# Mutations at the interface of a minibinder and a MarR family regulator

The site on this target, a MarR family transcriptional regulator from Paenibacillus, poses a mixed chemical problem. Its largely helical surface sets aromatic and aliphatic side chains among amides and charged groups, so a binder must cover nonpolar surface without stranding polar atoms away from water. The starting design is a 65-residue minibinder that meets the site with its second and third helices and the loop between them.

Target sequence: MIKGANHISEQIHFVSILQKSYIQKQLSKIELNEIQARTINYILTHPGTIQRDLAQYLGKQDATITNILKNLEKGKYITRKITVGNERQKQLYLTEGGEKLAELIQNIFFDLEKVILSSLSNSEINNLMNGLKKVSHDLEQNT

Starting binder sequence: MTLLEKLANEFLKKLPEEQKEEFIYHYLVPLHGFRFLSGDRPFSKEEERRNLKFIVKTFKKKISQ

All structures and outcomes here are computed, and none has been tested experimentally. Each trial mutates the reference, meaning the best design so far, and is compared with it.

## Trial 1: L37E

The predicted effect of L37E on binding is strongly unfavorable. In the reference, binder Leu37 in helix 2 lies against target Ala37, Arg38 and Asn41, and its backbone hydrogen bonds to target Arg38 and Tyr57. With glutamate there, the binder cannot be placed reliably. A likely cause is the cost of burying a carboxylate where leucine fits. The starting design remains the reference.

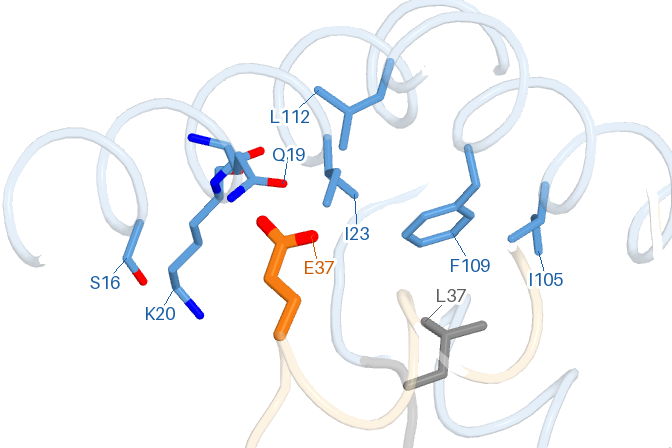
L37E laid onto the reference pose, with the old side chain gray, the new one orange and target residues, including Lys20, Ile23 and Phe109, blue. These views use one predicted model apiece and draw its polar contacts as dashes; the text follows the consensus of the predictions, so the two can differ.

## Trial 2: G33M/K57R

Per the model, G33M/K57R probably enhances recognition of the target. Binder Gly33 in helix 2 only grazes target Phe109, whereas methionine reaches target Ile105, Gln106 and Phe109. The neighboring binder Phe34 also gains contact with target Leu44. In helix 3, arginine keeps the lysine's salt bridge to target Glu99. Added packing is a plausible explanation, although the mutations are not separated here. This variant becomes the reference.

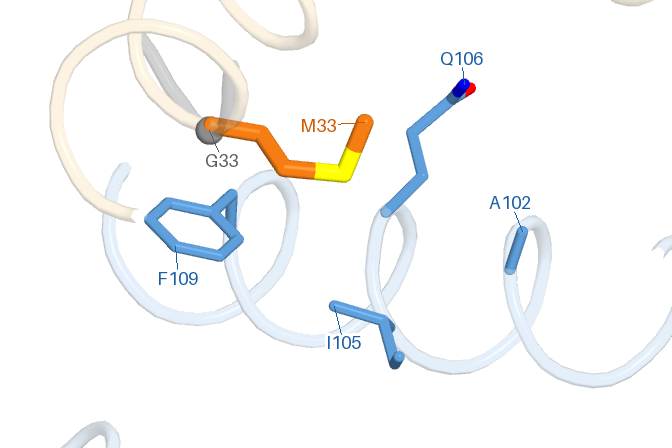
G33M with target Ala102, Ile105, Gln106 and Phe109.

## Trial 3: F36L/T58L

The F36L/T58L binder is predicted to bind far more weakly than the reference. Binder Phe36 in helix 2 contacts target Ile23, Glu34 and Phe109, while binder Thr58 in helix 3 rests on target Glu103. The variant has no dependable pose. Leucine may fail to fill the space of the aromatic ring, but either mutation could be responsible, and both are dropped.

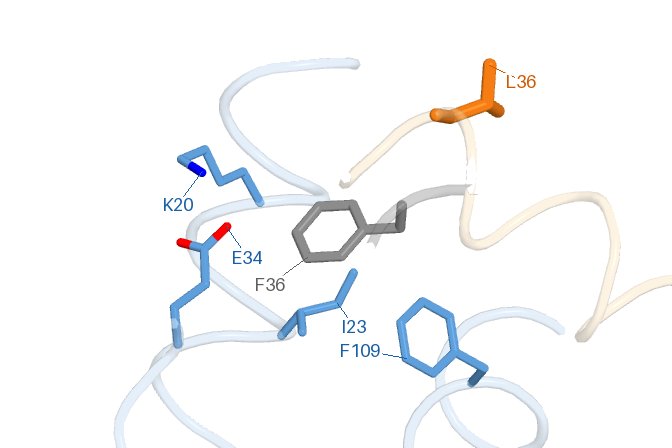
F36L laid onto the reference pose, with target Lys20, Ile23, Glu34 and Phe109.

## Trial 4: Y25F/L37Q

Introducing Y25F/L37Q is expected to lower binding sharply. Binder Tyr25 in helix 2, which lies on target Phe110 and Glu113, loses its hydroxyl, and binder Leu37 gives way to a polar amide. The binder's placement becomes uncertain. This agrees with trial 1 in suggesting a preference for leucine, though Y25F may contribute. The reference stands.

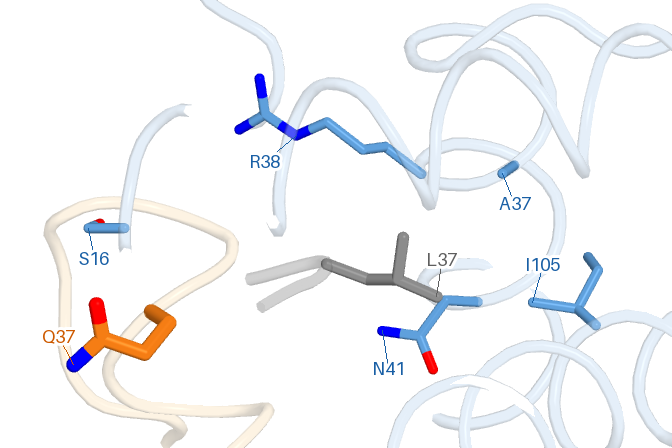
L37Q laid onto the reference pose, near target Ala37, Arg38 and Asn41.

## Trial 5: V29Y/M33N/L37W/N51H

In the prediction, V29Y/M33N/L37W/N51H looks like a much worse binder than the reference. Binder Val29 contacts target Phe109, Phe110 and Glu113, and forms a nonpolar stripe along helix 2 with Met33 and Leu37. Binder Asn51 in helix 3 only brushes target Thr45. The mutations add bulk and polarity to that stripe, but no reliable pose emerges to show which matters. None is kept.

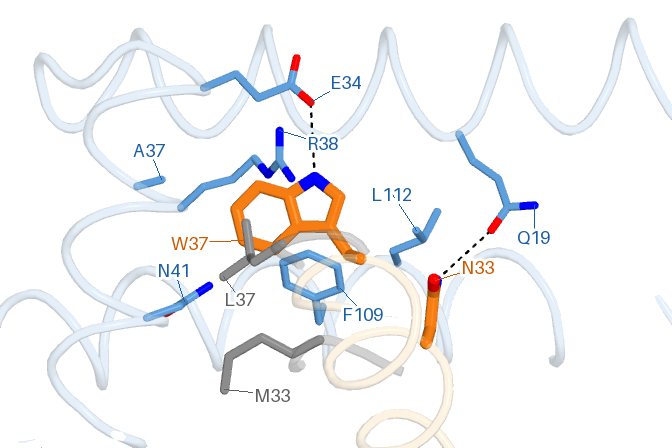
L37W and M33N near target Glu34, Ala37, Arg38, Asn41 and Phe109.

## Trial 6: F54Q

The computed effect of F54Q on binding is strongly unfavorable. Binder Phe54 in helix 3 sits among target Leu44, Ala102, Glu103 and Gln106, and the glutamine variant has no well-defined position on the target. Since this is the only mutation, the ring's broad nonpolar surface probably anchors helix 3. Phenylalanine is retained.

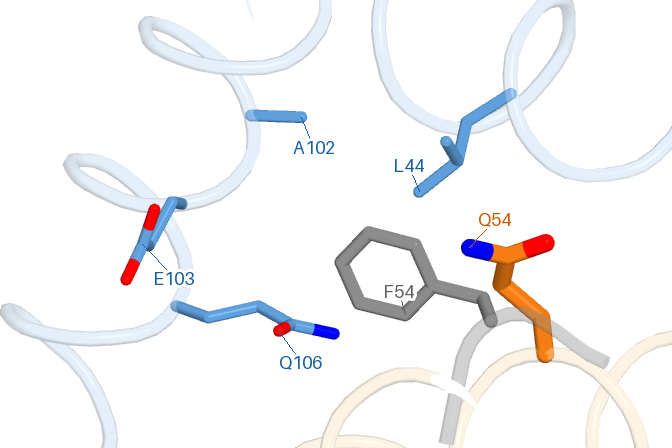
F54Q with target Leu44, Ala102, Glu103 and Gln106.

## Trial 7: P30S

Per the model, P30S probably enhances recognition of the target by a large margin. Binder Pro30 lies against target Gln106 and Phe110, and serine exchanges this packing for a hydrogen bond to Gln106. Serine also restores a backbone amide hydrogen within helix 2, so the gain may reflect a more regular helix as well as the new bond. The variant becomes the reference.

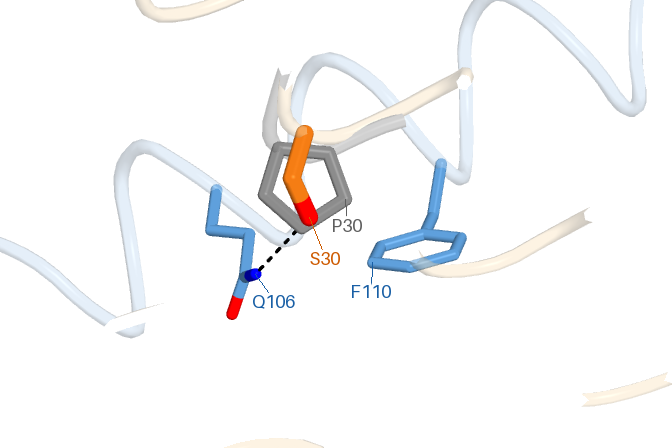
P30S with target Gln106 and Phe110.

## Trial 8: M33Q/F36D/R41S/E47N

The M33Q/F36D/R41S/E47N binder is modelled as binding far more weakly than the reference. Binder Gln33 hydrogen bonds to target Asn41 and the Ala102 backbone but leaves Ile105. Binder Asp36 forms a salt bridge with target Lys20 but gives up Ile23 and Glu34. In the binder loop, Ser41 loses the arginine's hold on target Tyr57, while binder Asn47 trades target His46 for the Thr45 backbone. The new polar contacts apparently do not repay the lost packing, and the set is dropped.

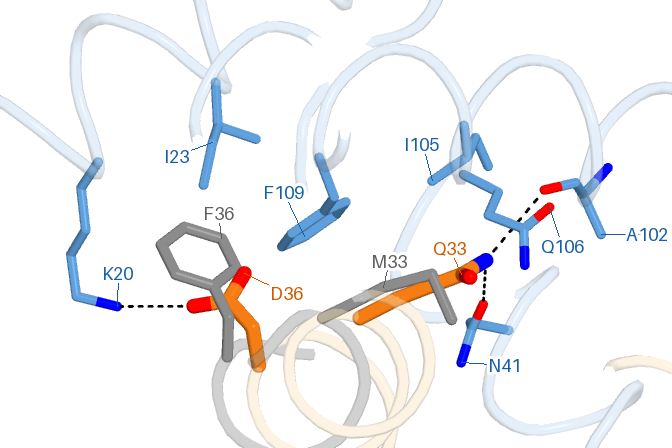
M33Q and F36D near target Lys20, Ile23, Asn41, Ile105 and Phe109.

## Trial 9: Y25I/L37W/E47D/T58Y

Introducing Y25I/L37W/E47D/T58Y is predicted to lower binding greatly. Binder Trp37 extends to target Leu27, Glu34 and Phe109, and binder Asp47 keeps a hydrogen bond to target His46. However, binder Ile25 no longer reaches target Glu113, and binder Tyr58 hydrogen bonds to target Asn107 instead of Gln106. The bond from binder Ser30 to target Gln106 also disappears, as does some packing by binder Phe34 and Phe36. The larger side chains may displace their neighbors. The reference is unchanged.

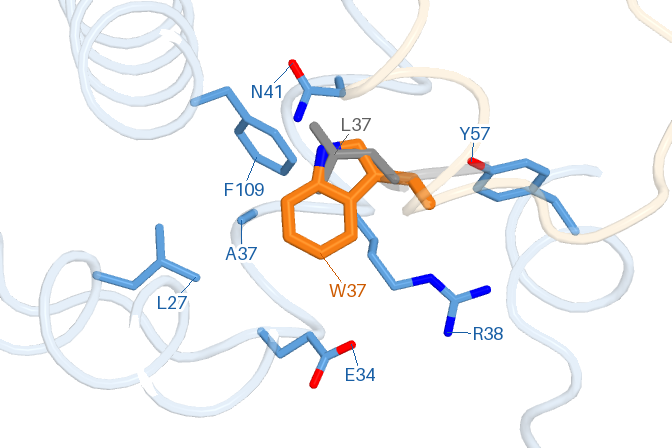
L37W near target Leu27, Glu34, Ala37, Arg38, Asn41 and Phe109.

## Trial 10: V29I/L37H/N51H/K61H

As modelled, V29I/L37H/N51H/K61H looks like a much worse binder than the reference. Binder Ile29 and His37 keep the existing packing partners, and binder His51 settles against target Thr45. In helix 3, binder His61 loses the lysine's salt bridge to target Glu103. That loss, or a polar ring in place of leucine, may contribute, but the contacts do not readily explain so large a drop. The variant is set aside.

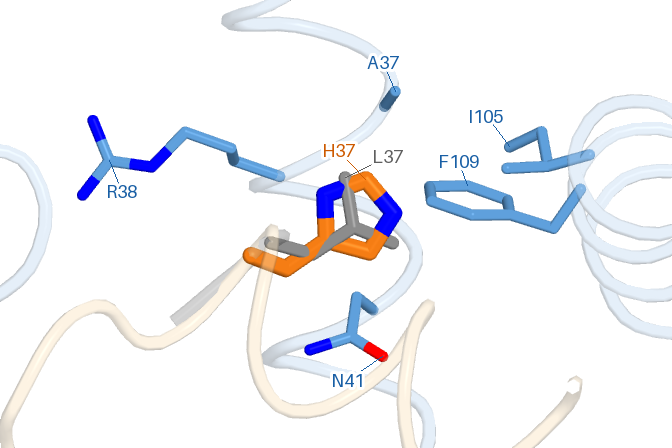
L37H with target Ala37, Arg38, Asn41, Ile105 and Phe109.

## Trial 11: E46R/R57K

The predicted effect of E46R/R57K on binding is essentially null. Binder Glu46 in helix 3 has no lasting target contact, whereas arginine hydrogen bonds to the backbone of target Pro47. Binder Arg57 pairs with target Glu99 and Glu103 in this reference, and lysine keeps only Glu99. The effects may be small or may cancel. Neither mutation is carried forward.

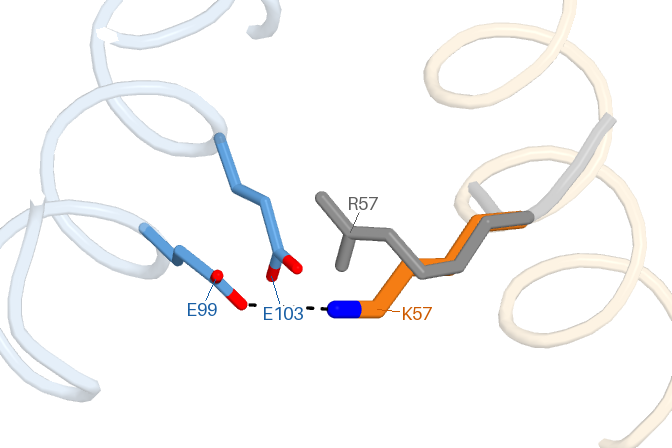
R57K with target Glu99 and Glu103.

## Trial 12: E18D/E46R

Per the model, E18D/E46R probably leaves recognition of the target intact. Binder position 18 in helix 2 makes no persistent contact with either side chain. Binder Arg46 only skims target Thr45, His46 and Pro47, and binder Arg50 gains a hydrogen bond to the target Leu44 backbone without evident benefit. The reference stands.

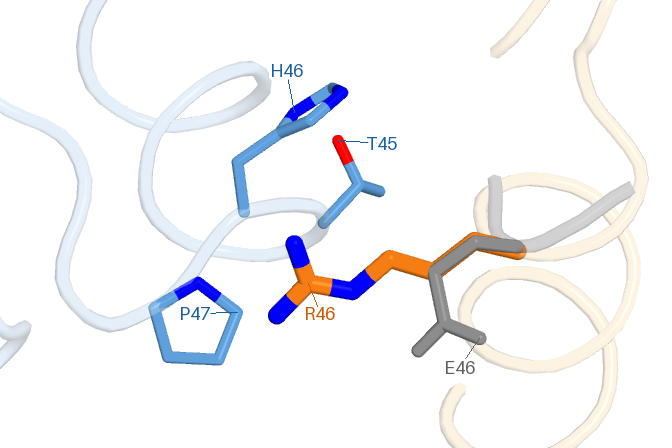
E46R with target Thr45, His46 and Pro47.

## Trial 13: F34W/R41M/R50I/F54Y

The F34W/R41M/R50I/F54Y binder is computed to bind far more weakly than the reference. Binder Tyr54 hydrogen bonds to the target Leu44 backbone but leaves Ala102, Glu103 and Gln106. Binder Trp34 shifts from target Leu44 to Thr45, binder Met41 releases target Tyr57, and binder Ile50 loses target Pro47. The salt bridges of binder Arg57 and the contact of binder Met33 with target Ile105 also vanish. Helix 3 may be shifting out of place, though no single mutation can be blamed. All are dropped.

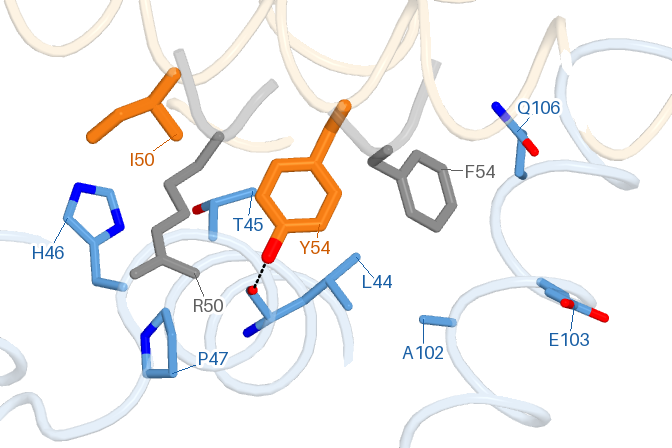
F54Y and R50I near target Leu44, Thr45, Pro47, Ala102, Glu103 and Gln106.

## Trial 14: V29R/K61M

Introducing V29R/K61M is expected to lower binding steeply. Binder Arg29 loses the valine's contact with target Phe109, and binder Tyr25 comes away from target Phe110 and Glu113. Binder Met61 touches target Glu103 but cannot form the lysine's salt bridge. Disturbed packing and the lost charge pair are both plausible causes. The reference is retained.

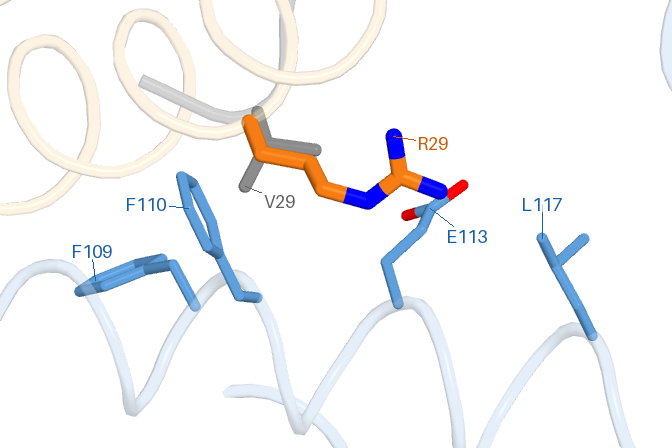
V29R with target Phe109, Phe110, Glu113 and Leu117.

## Trial 15: E46R

In the prediction, E46R looks like neither a better nor a worse binder than the reference. Unlike glutamate, binder Arg46 hydrogen bonds to the backbone of target Pro47, as in trial 11. Such a peripheral bond may gain little over bonds to water. The mutation is not kept.

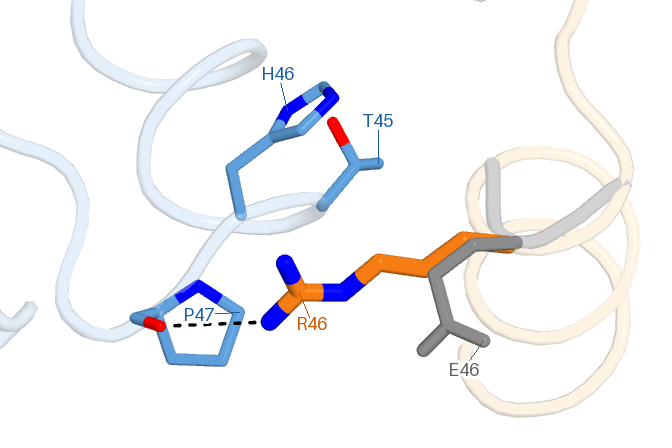
E46R beside target Thr45, His46 and Pro47.

## Trial 16: E21Q

The computed effect of E21Q on binding is essentially null. Binder position 21 in helix 2 has no stable target contact before or after, so its charge probably matters little to the interface. The reference stands.

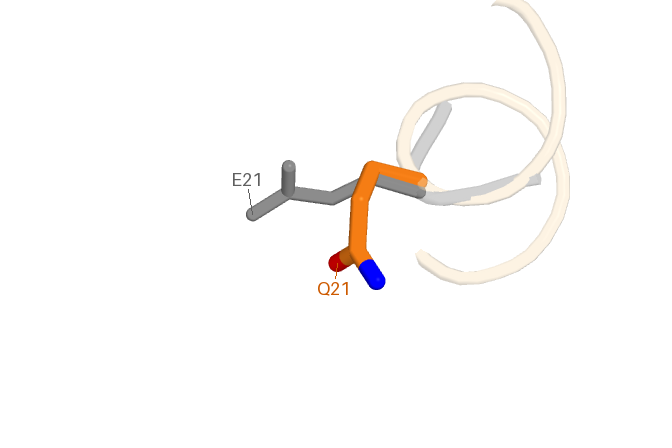
E21Q, with no target residue near enough to be drawn.

## Trial 17: L7M/D40Y/E46R/R50N

Per the model, L7M/D40Y/E46R/R50N probably enhances recognition of the target. Binder Arg50 rests on target Thr45 and Pro47, whereas the shorter asparagine stays on Thr45 and hydrogen bonds to its backbone. Binder Arg46 lies against target His46 and bonds to the Pro47 backbone, and binder Phe34 gains target Thr45. Binder positions 7, in helix 1, and 40, in the loop, remain without lasting contacts.

Because E46R alone is neutral, the gain appears to need at least one other mutation. Binder Asn50 may make room for Arg46, but no variant isolates that pair. The whole set enters the reference.

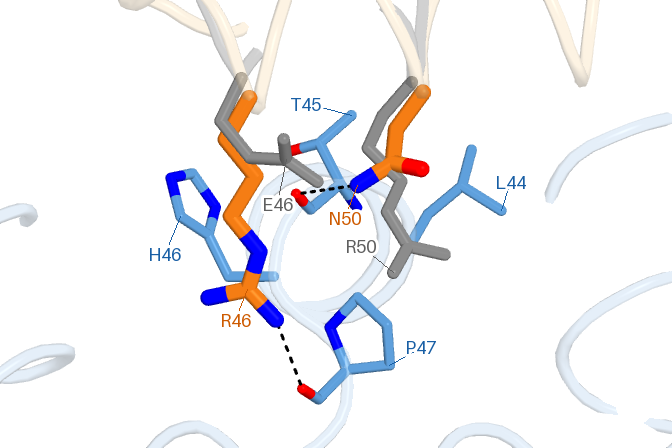
R50N and E46R with target Leu44, Thr45, His46 and Pro47.

## Trial 18: R57K

The R57K binder is predicted to bind about as strongly as the reference. Lysine keeps the salt bridge to target Glu99 and loses the one to Glu103. That bridge may be dispensable because binder Lys61 also pairs with target Glu103. Arginine stays.

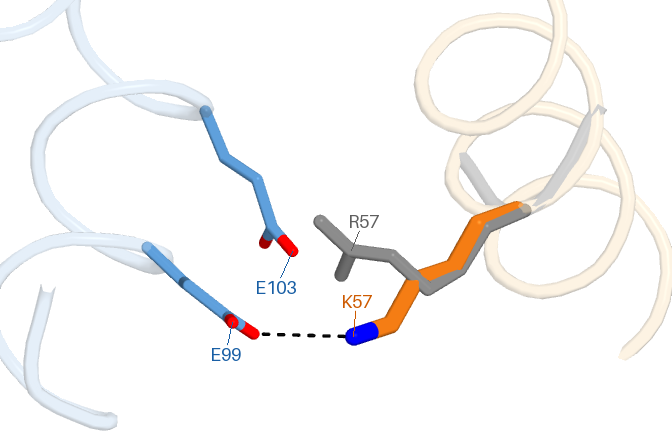
R57K beside target Glu99 and Glu103.

## Trial 19: S38G

Introducing S38G is expected to leave binding intact. Binder Ser38, late in helix 2, makes only glancing contact with target Asn41 and Tyr57, and glycine does the same. The hydroxyl seems to contribute little, and the reference is unchanged.

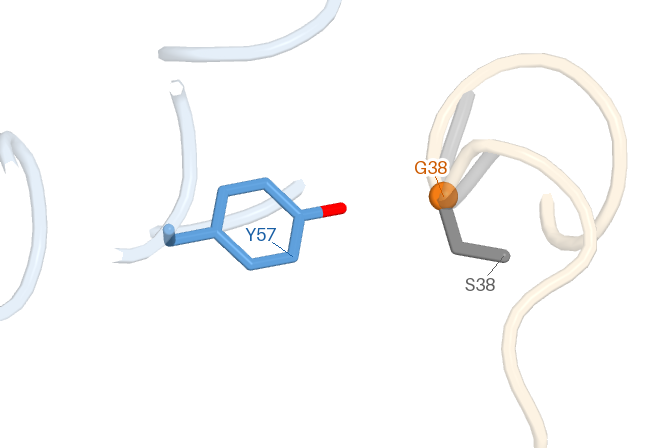
S38G with target Tyr57.

## The design carrying L7M/P30S/G33M/D40Y/E46R/R50N/K57R

The best design overall comes from trial 17 and includes the mutations of trials 2 and 7. It is predicted to bind far better than the starting design, and its interface is modelled with confidence.

Final binder sequence: MTLLEKMANEFLKKLPEEQKEEFIYHYLVSLHMFRFLSGYRPFSKREERNNLKFIVRTFKKKISQ

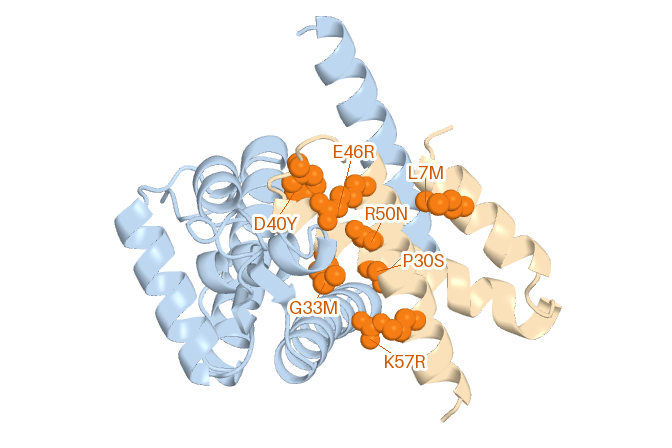
The whole final complex, with the target pale blue, the binder pale orange and side chains that differ from the start as orange spheres.

## What the predictions favor against this target

The predictions favor a nonpolar face on binder helix 2. Binder Tyr25, Val29, Met33 and Phe36 cover the surface around target Ile23, Ile105, Phe109 and Phe110, while binder Leu37 fits against target Ala37, Arg38 and Asn41. On helix 3, binder Phe54 spans target Leu44 and Ala102. Single mutations support leucine at 37 and phenylalanine at 54; the evidence for the other packing positions comes from combined mutations.

Among polar contacts, the clearest predicted preference is for serine over proline at binder position 30, where it hydrogen bonds to target Gln106. The favored design also places binder Arg57 and Lys61 opposite target Glu99 and Glu103, with lysine serving about as well at 57. Binder Arg46, Glu47 and Asn50 hydrogen bond along target Thr45 to Pro47, and binder Arg41 holds target Tyr57. Binder positions 18, 21 and 38 tolerate the modest changes tried.

The predictions disfavor variants that put charged or polar groups on the nonpolar face, shrink binder Phe36, put a bulky ring in place of binder Leu37 or remove the charge at binder position 61, although most of these changes occur only in combination. New contacts do not rescue the variants in which established packing is lost, so the favored approach is to preserve that packing and add polar partners around it.